Substitutions at the interface between a nanobody and the copper chaperone CopZ

The surface considered here belongs to the copper chaperone CopZ from an unclassified Sarcina, a member of a protein family known for carrying copper ions inside bacterial cells. The binder, a nanobody, covers a patch built mainly from helical residues between M15 and R27, bordered by a second stretch that runs from L58 through P61 and T62 to the loop residues G63 and Y64. The patch is chemically mixed: M15, P61 and Y64 offer greasy or aromatic surface, H19, T23 and S26 are polar, D22 is acidic and R27 is basic. Structures and binding outcomes alike are computed in this account; none has been measured.

Target sequence: MYKVLLKIDGMSCSMCEAHMNDTIRSRYSVNKLKSSFKKGTTEFLVQEAPSEEDLRALIDPTGYRLISCSVEKEGNEEKPRASLFGFLKR

Starting nanobody sequence: EVQLVESGGGLVQAGGSLGLSCSASGLTVSKREMGWYRQAPGKQREFVARILSSGIINYADTVKGRFTISRDNAKNTVYLQMNSLKPEDTAVYYCSSFSIGSGYYWGQGTLVTVSS

The predicted pose of the binder on its target:
């Protein structure tokens, strides 16, 4: 799994958050999708790392602006939330 | 005053086709994002399709290749052609309009029932 964090300009209210979420879902199958107009961010989990080019092509036509994209591989990342299953499986 | 009025819903057999229309007043469909959402009983409203003012179209993954959104600017109307319908497509379908400045407008919805 990959964790994607987008910095987005142009979201000004909660309706923009819902609109951005729908934009992401129109292209990607994602988990834990959350957009915040107050933080100017959208974050989600996805199986395959998206390219920044693909994200810009998806987002820029909506009237929002993609400022930056950060993608990290998230294999067993739930460990910090102390999910009891800190017990390893390799 | 903005009004979006859906029509064309009904009962259809699985594998069949149905065309929906959304007549708009109080806004111009070519100047706004227009779209379709649906809500099945007991579920949240979900995105189906949209056409941006630029003409760029997006679809939910579950309907790609089966549904087509279009608009007729002269009639101020948006359409959703639904082909290869499945029972899972059963829902109330809502026409929508979105802009960053004003948010969403919604129609009253039209019921589509797909029987197996």
């Amino acid at each position: 799994m990959y964790k994607v964090l987008l910095k987005i300009d142009g979201m000004s209210c909660s309706m923009c958050e819902a609109h951005m979420n729908d934009t992401i879902r129109s292209r990607y199958s994602v988990n834990k999708l959350k957009s915040s107009f107050k933080k100017g961010t959208t974050e989600f989990l996805v199986q395959e790392a998206p390219s920044e080019e693909d994200l810009r092509a998806l987002i820029d036509p909506t009237g929002y602006r993609l400022i930056s994209c950060s993608v990290e591989k998230e294999g067993n990342e739930e460990k910090p939330r102390a999910s009891l299953f800190g017990f390893l499986k390799r | 005053e903005v009004q979006l009025v859906e029509s064309g819903g009904g009962l259809v057999q699985a594998g069949g086709s149905l065309g929906l229309s959304c007549s708009a007043s109080g806004l111009t469909v070519s100047k706004r994002e227009m779209g379709w959402y649906r809500q099945a009983p007991g579920k949240q409203r979900e995105f189906v399709a949209r056409i941006l003012s630029s003409g760029i179209i997006n679809y939910a993954d579950t309907v790609k290749g089966r549904f087509t959104i279009s608009r007729d600017n002269a009639k101020n109307t948006v359409y959703l052609q639904m082909n290869s319908l499945k029972p899972e497509d059963t829902a109330v379908y809502y026409c929508s309009s979105f802009s960053i400045g004003s948010g969403y407008y919604w129609g009253q919805g039209t019921l589509v029932t797909v029987s197996s």

Residues are numbered sequentially along each chain, not by an antibody scheme. In the starting model, the binder's F98 and Y104 (CDR3) lie against the first helical stretch, where E33 (CDR1) and R50 (CDR2) hydrogen-bond to H19. L52 and I56 (CDR2) cover P61, while I100 (CDR3) rests on G63 and Y64. Each candidate below carries one or two substitutions and is compared with the running best, which at the outset is this starting design.

1. The first candidate carries N58D, in CDR2. In the starting design, the binder's N58 sits against S26 of the target, and the substitution exchanges a neutral amide for a negatively charged carboxylate of similar size. Assessed N58D; the binder is predicted to underperform the running best, which stays unchanged. The model settles on no trustworthy placement for D58, so the contacts do not explain the result.

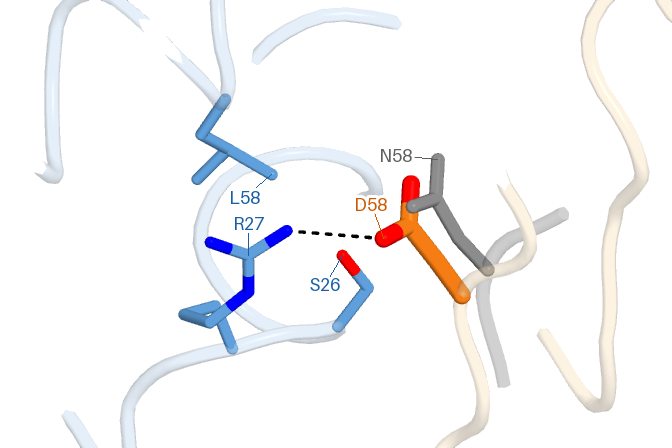
Close-up of N58D with target residues S26, R27 and L58; the old side chain is gray, the new one orange and the target's residues blue. In every panel, a dashed line is a polar contact in that particular model; the text counts only contacts that most of the models share.

2. The second candidate carries S54N, also in CDR2. S54 has no lasting contact with the target in the running best, and asparagine places a larger polar side chain at that point of the loop. The entry for S54N lists its predicted effect on binding as unfavorable, and the substitution is not kept. N54 has no reliable modelled position, so the cause remains open.

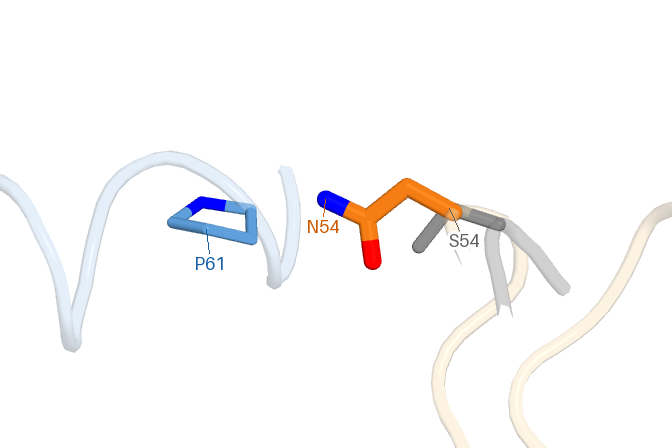
Close-up of S54N with target residue P61.

3. The third candidate returns to position 58 with N58L, which replaces the polar side chain beside S26 with a greasy one. Predicted binding with N58L holds at about the level of the running best, and the substitution is not carried forward. The binder's L58 touches both S26 and the target's own L58, and L52 reaches T62, but R50 no longer rests against T23. The gain in greasy contact is perhaps offset by that loss.

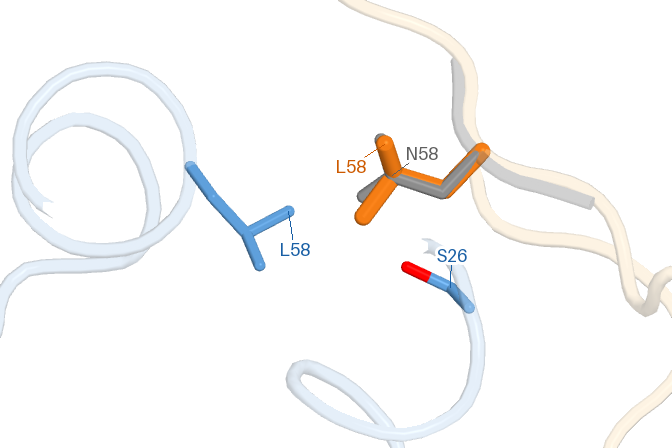
Close-up of N58L with target residues S26 and L58.

4. The fourth candidate carries L52Y, in CDR2. In the running best, L52 covers P61, and tyrosine substitutes a larger, aromatic side chain for the branched aliphatic one. By the model's reckoning, the L52Y variant is a far stronger binder than the running best, and it takes that place. Y52 lies against both P61 and T62, although R50 gives up its contact with T23. The likely reason is that the broad ring covers more of this edge of the target than leucine does.

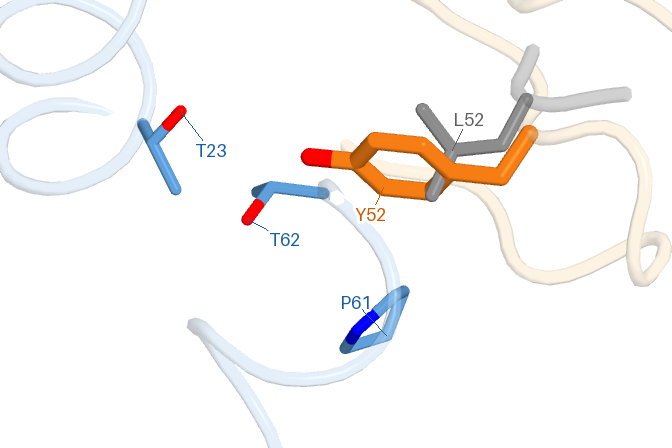
Close-up of L52Y with target residues T23, P61 and T62.

5. The fifth candidate combines I56D in CDR2 with F98Y in CDR3. I56 rests on P61, and F98 sits among M15, C16 and H19. Assessed I56D with F98Y; the binder is predicted to underperform the running best by a wide margin, and neither substitution is kept. D56 hardly meets P61. Y98 keeps H19 and gains a hydrogen bond to Y64, but loses M15 and C16, while R50 forms a salt bridge with D22. The new polar contacts apparently do not repay the lost greasy ones, though the pair does not show which substitution costs more.

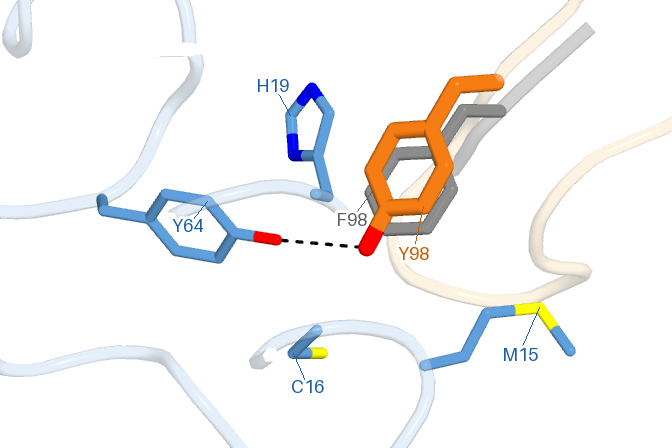
Close-up of F98Y with target residues M15, C16, H19 and Y64.

6. The sixth candidate carries Y104M, in CDR3. Y104 lies against H19 in the running best, and methionine offers a flexible, greasy side chain without a ring or hydroxyl group. The entry for Y104M lists its predicted effect on binding as unfavorable, so Y104 stays. M104 finds no lasting contact with the target, and F98 loses its hold on M15. The loss of the aromatic ring beside H19 probably contributes.

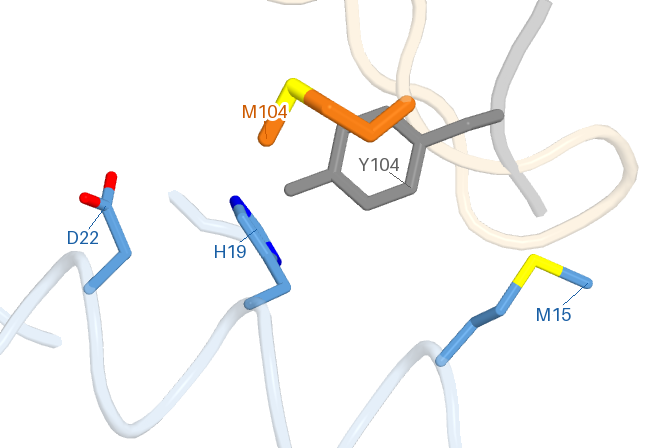
Close-up of Y104M with target residues M15, H19 and D22.

7. The seventh candidate tests the same position with Y104L, a shorter, branched aliphatic side chain in place of the tyrosine that meets H19. Predicted binding with Y104L worsens, and the running best is retained. L104 makes only a marginal approach to M15 and no longer covers H19. As with methionine, a greasy side chain without the ring seems a poor replacement here.

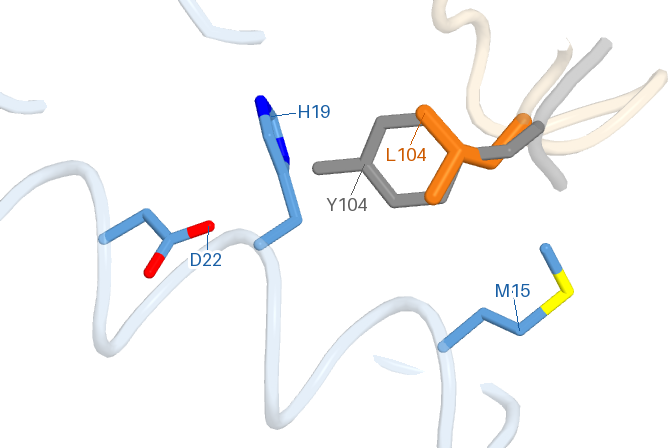
Close-up of Y104L with target residues M15, H19 and D22.

8. The eighth candidate carries F98L, in CDR3. F98 touches M15, C16 and H19, and leucine preserves the greasy character while removing the aromatic ring. By the model's reckoning, the F98L variant is a far weaker binder than the running best, and F98 is kept. No dependable arrangement emerges for L98, so its contacts cannot be read; the smaller, non-aromatic side chain may simply fill this site less well.

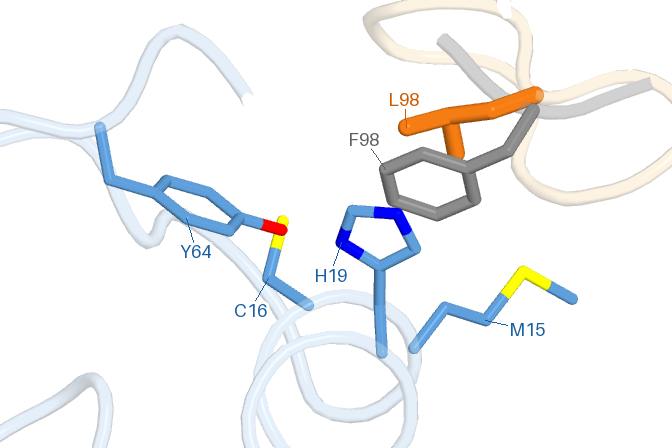
Close-up of F98L, laid onto the earlier design's pose, with target residues M15, C16, H19 and Y64.

9. The ninth candidate combines K31T and M34N, both in CDR1. Neither K31 nor M34 has a lasting contact with the target in the running best. The pair replaces a positively charged side chain and a greasy one with two smaller, polar, uncharged residues. Assessed K31T with M34N; the binder is predicted to outperform the running best, and both substitutions are carried forward. T31 and N34 also lack lasting target contacts, so the interface offers no explanation, and the gain cannot be assigned to either one.

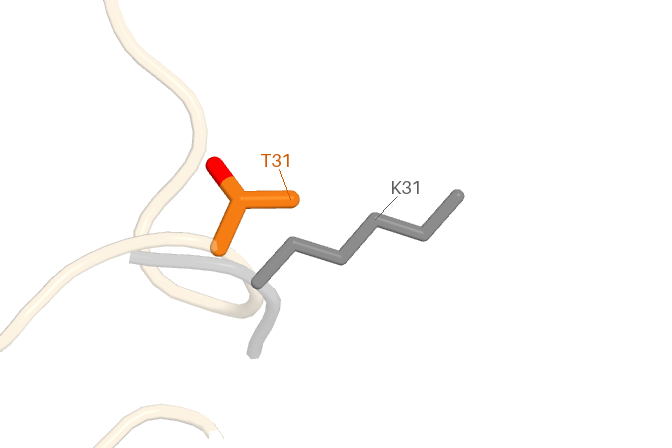
Close-up of K31T, with no target residue close enough to be drawn.

10. The tenth candidate carries N58D, this time in a binder that already contains Y52, T31 and N34. Here N58 only grazes the target's L58. The entry for N58D lists its predicted effect on binding as favorable, and the substitution joins the running best. D58 forms a salt bridge with R27. Elsewhere, R45 of the binder pairs with D22, and F98 touches C16 and Y64. The attraction of opposite charges plausibly helps, but the differing result in the starting design suggests that the benefit depends on the surrounding residues.

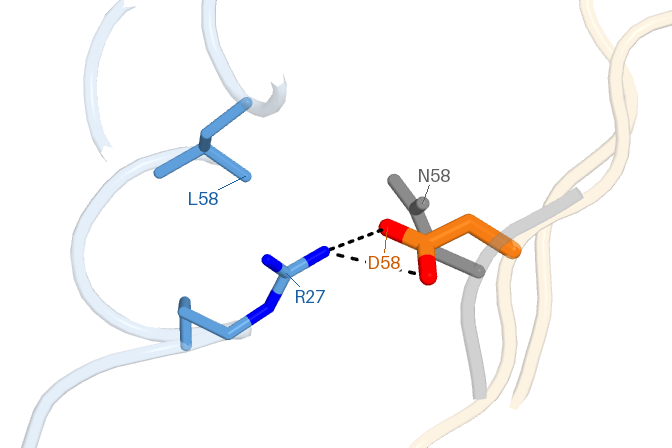
Close-up of N58D with target residues R27 and L58.

11. The eleventh candidate carries Y52D, exchanging the aromatic residue that covers P61 and T62 for a short, negatively charged one. Predicted binding with Y52D worsens greatly, and Y52 remains. D52 has no trustworthy modelled position. A charged side chain is a poor chemical match for the greasy surface of P61, which may account for part of the loss.

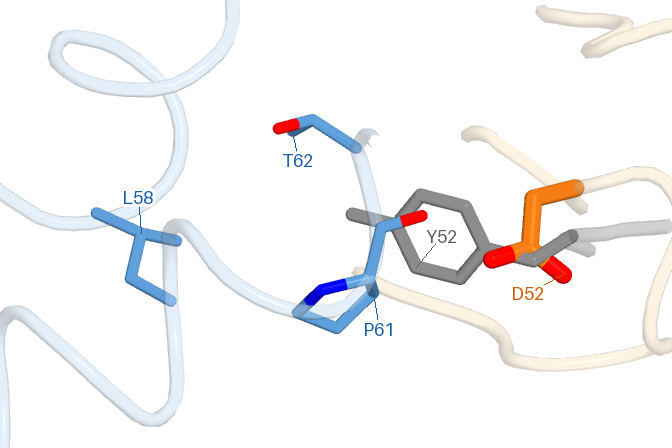
Close-up of Y52D with target residues L58, P61 and T62.

12. The twelfth candidate combines D58L with F98L. In the running best, D58 holds its salt bridge with R27, while F98 touches M15, C16, H19 and Y64. By the model's reckoning, the variant with D58L and F98L is a far weaker binder than the running best, and neither change is kept. Neither leucine can be placed with confidence. F98L alone is also strongly unfavorable in an earlier background, so this pair does not reveal what D58L does by itself.

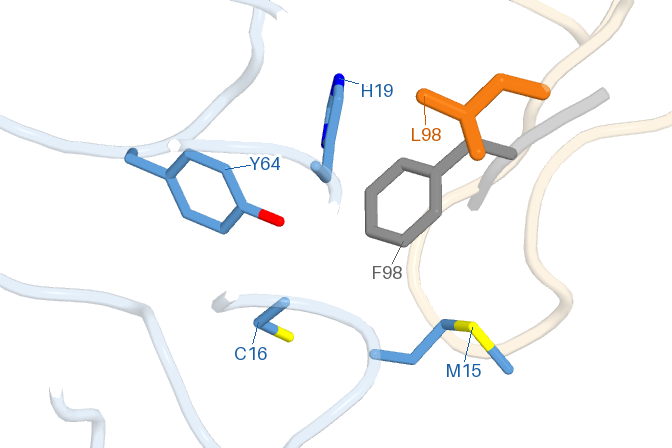
Close-up of F98L with target residues M15, C16, H19 and Y64.

13. The thirteenth candidate carries Y104L. In the present running best, Y104 has a wider role than at the outset: it lies against M15, A18, H19 and D22, and hydrogen-bonds to D22. Assessed Y104L; the binder is predicted to underperform the running best by a wide margin, and Y104 stays. L104 retains only a slight approach to M15. Leucine has neither the ring nor a polar group to replace the bond to D22, which probably explains much of the loss.

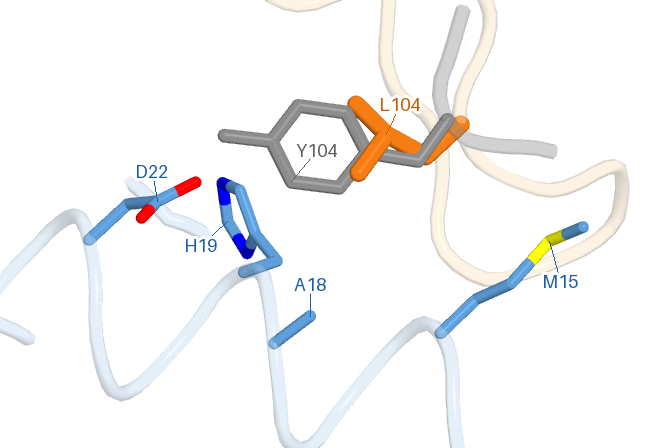
Close-up of Y104L with target residues M15, A18, H19 and D22.

14. The fourteenth candidate combines E33N in CDR1 with F98R in CDR3. E33 lies against H19 and hydrogen-bonds to it; F98 touches M15, C16, H19 and Y64. The entry for E33N with F98R lists its predicted effect on binding as strongly unfavorable, and both original residues are retained. Neither new side chain has a dependable position. Placing a positive charge where a greasy ring sat is a likely source of trouble, but the contribution of E33N cannot be separated.

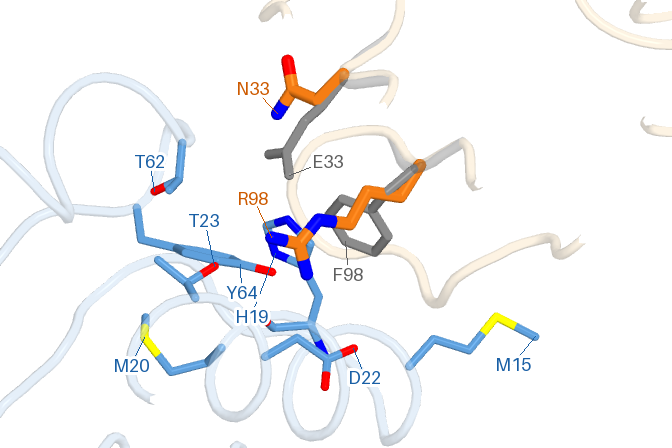
Close-up of F98R and E33N, laid onto the earlier design's pose, with target residues M15, H19, M20, D22, T23, T62 and Y64.

15. The fifteenth candidate carries Y52L, which restores the starting design's residue at the position facing P61 and T62, now in the presence of T31, N34 and D58. Predicted binding with Y52L worsens greatly, and Y52 is retained. The model gives no reliable placement for L52. The result agrees with the earlier comparison of these two residues: greasy character alone seems insufficient without the larger aromatic surface.

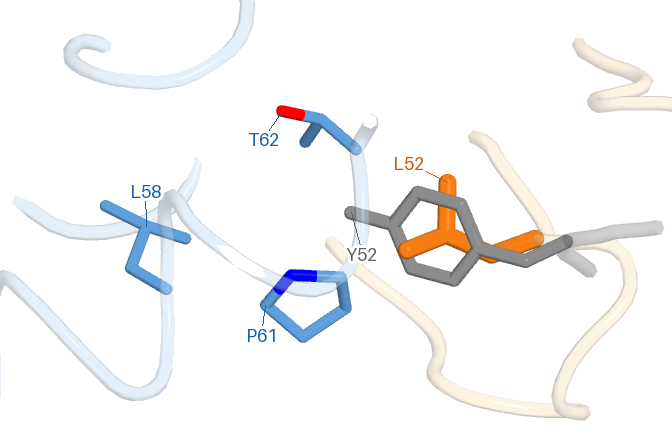
Close-up of Y52L with target residues L58, P61 and T62.

16. The sixteenth candidate combines Y52M with I56V, both in CDR2. Y52 covers P61 and T62, and I56 also rests on P61. Methionine is flexible and non-aromatic, while valine is a slightly smaller relative of isoleucine. By the model's reckoning, the variant with Y52M and I56V is a far weaker binder than the running best, which stands. Neither new residue is placed with confidence, and the pair alone does not divide the loss between them.

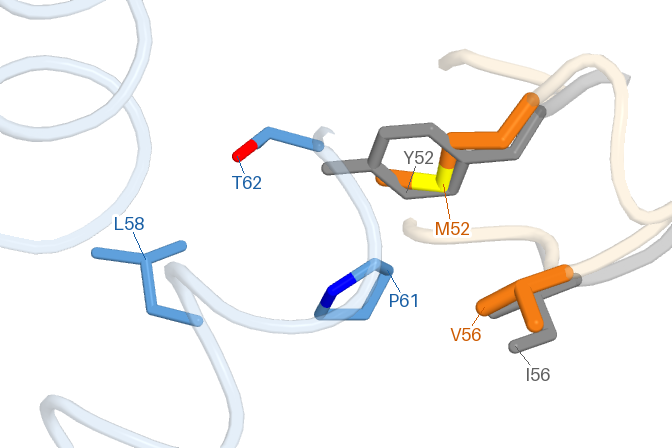
Close-up of Y52M and I56V with target residues L58, P61 and T62.

17. The seventeenth candidate carries Y52M alone, leaving I56 in its place on P61. Assessed Y52M; the binder is predicted to underperform the running best by a wide margin, and Y52 is kept. M52 again lacks a trustworthy position. The single substitution is enough to bring a large loss, so the preceding result needs no contribution from I56V; loss of the aromatic ring is the probable cause.

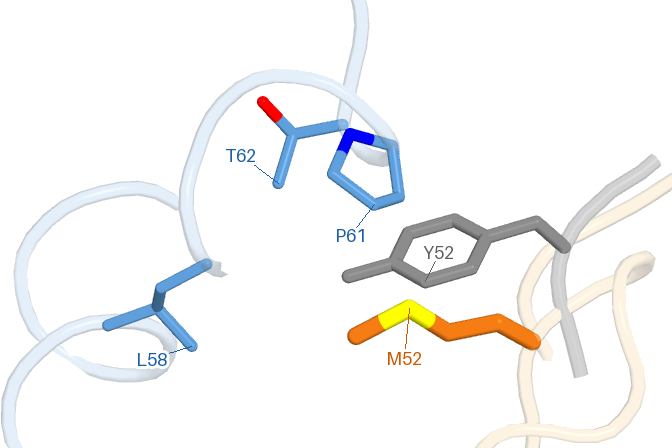
Close-up of Y52M with target residues L58, P61 and T62.

18. The eighteenth candidate combines R50L in CDR2 with Y104L in CDR3. R50 hydrogen-bonds to S26 but lies near the like-charged R27, and Y104 holds M15, A18, H19 and D22. The entry for R50L with Y104L lists its predicted effect on binding as strongly unfavorable, and neither substitution is kept. Both leucines lack a dependable placement. Y104L alone already brings a large loss in this background, so the effect of R50L remains unresolved, though it evidently does not rescue the binder.

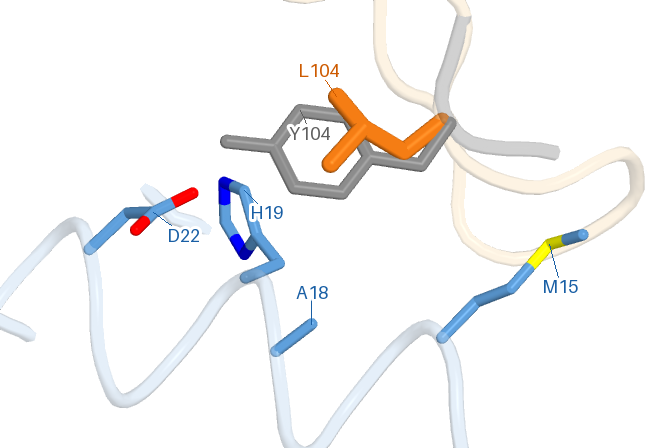
Close-up of Y104L, laid onto the earlier design's pose, with target residues M15, A18, H19 and D22.

The overall best is therefore the design that carries K31T, M34N, L52Y and N58D, predicted to bind far better than the starting nanobody.

Final nanobody sequence: EVQLVESGGGLVQAGGSLGLSCSASGLTVSTRENGWYRQAPGKQREFVARIYSSGIIDYADTVKGRFTISRDNAKNTVYLQMNSLKPEDTAVYYCSSFSIGSGYYWGQGTLVTVSS

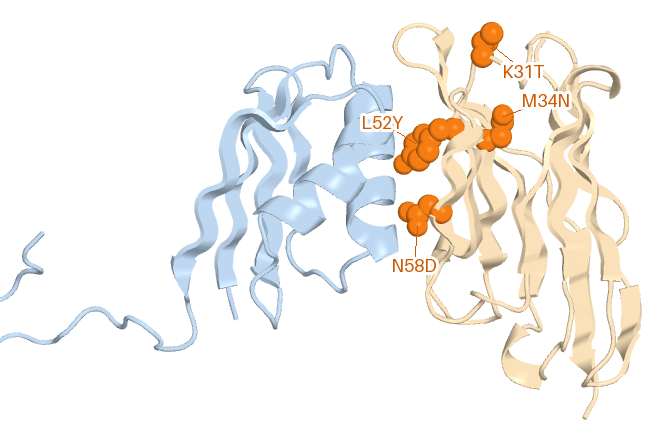
The whole final complex, with the target pale blue, the binder pale orange and the side chains that differ from the start shown as orange spheres.

Taken together, the predictions favor a binder that sets aromatic side chains against the two greasy edges of this surface and places charge only where the target offers a partner. Position 52 calls for tyrosine over P61 and T62; leucine, methionine and aspartate all fare far worse there. Position 98 favors phenylalanine among M15, C16, H19 and Y64. Leucine alone is strongly unfavorable, whereas tyrosine and arginine appear only in losing pairs and are less securely judged. Position 104 favors tyrosine, whose ring meets the helical residues around H19 and which can hydrogen-bond to D22; leucine and methionine are both poorer.

At position 58, an acidic side chain suits R27 in the improved background, but the same substitution is unfavorable in the starting design, so it is best regarded as dependent on context. The paired change at positions 31 and 34 helps without any visible contact, and its cause is unknown. E33, R50 and I56 touch the target, yet their replacements are tested only in company, which leaves their individual importance open. The predictions therefore advise against trimming the aromatic residues at 52, 98 and 104 to aliphatic ones, and against putting a charge at position 52, where it would face P61.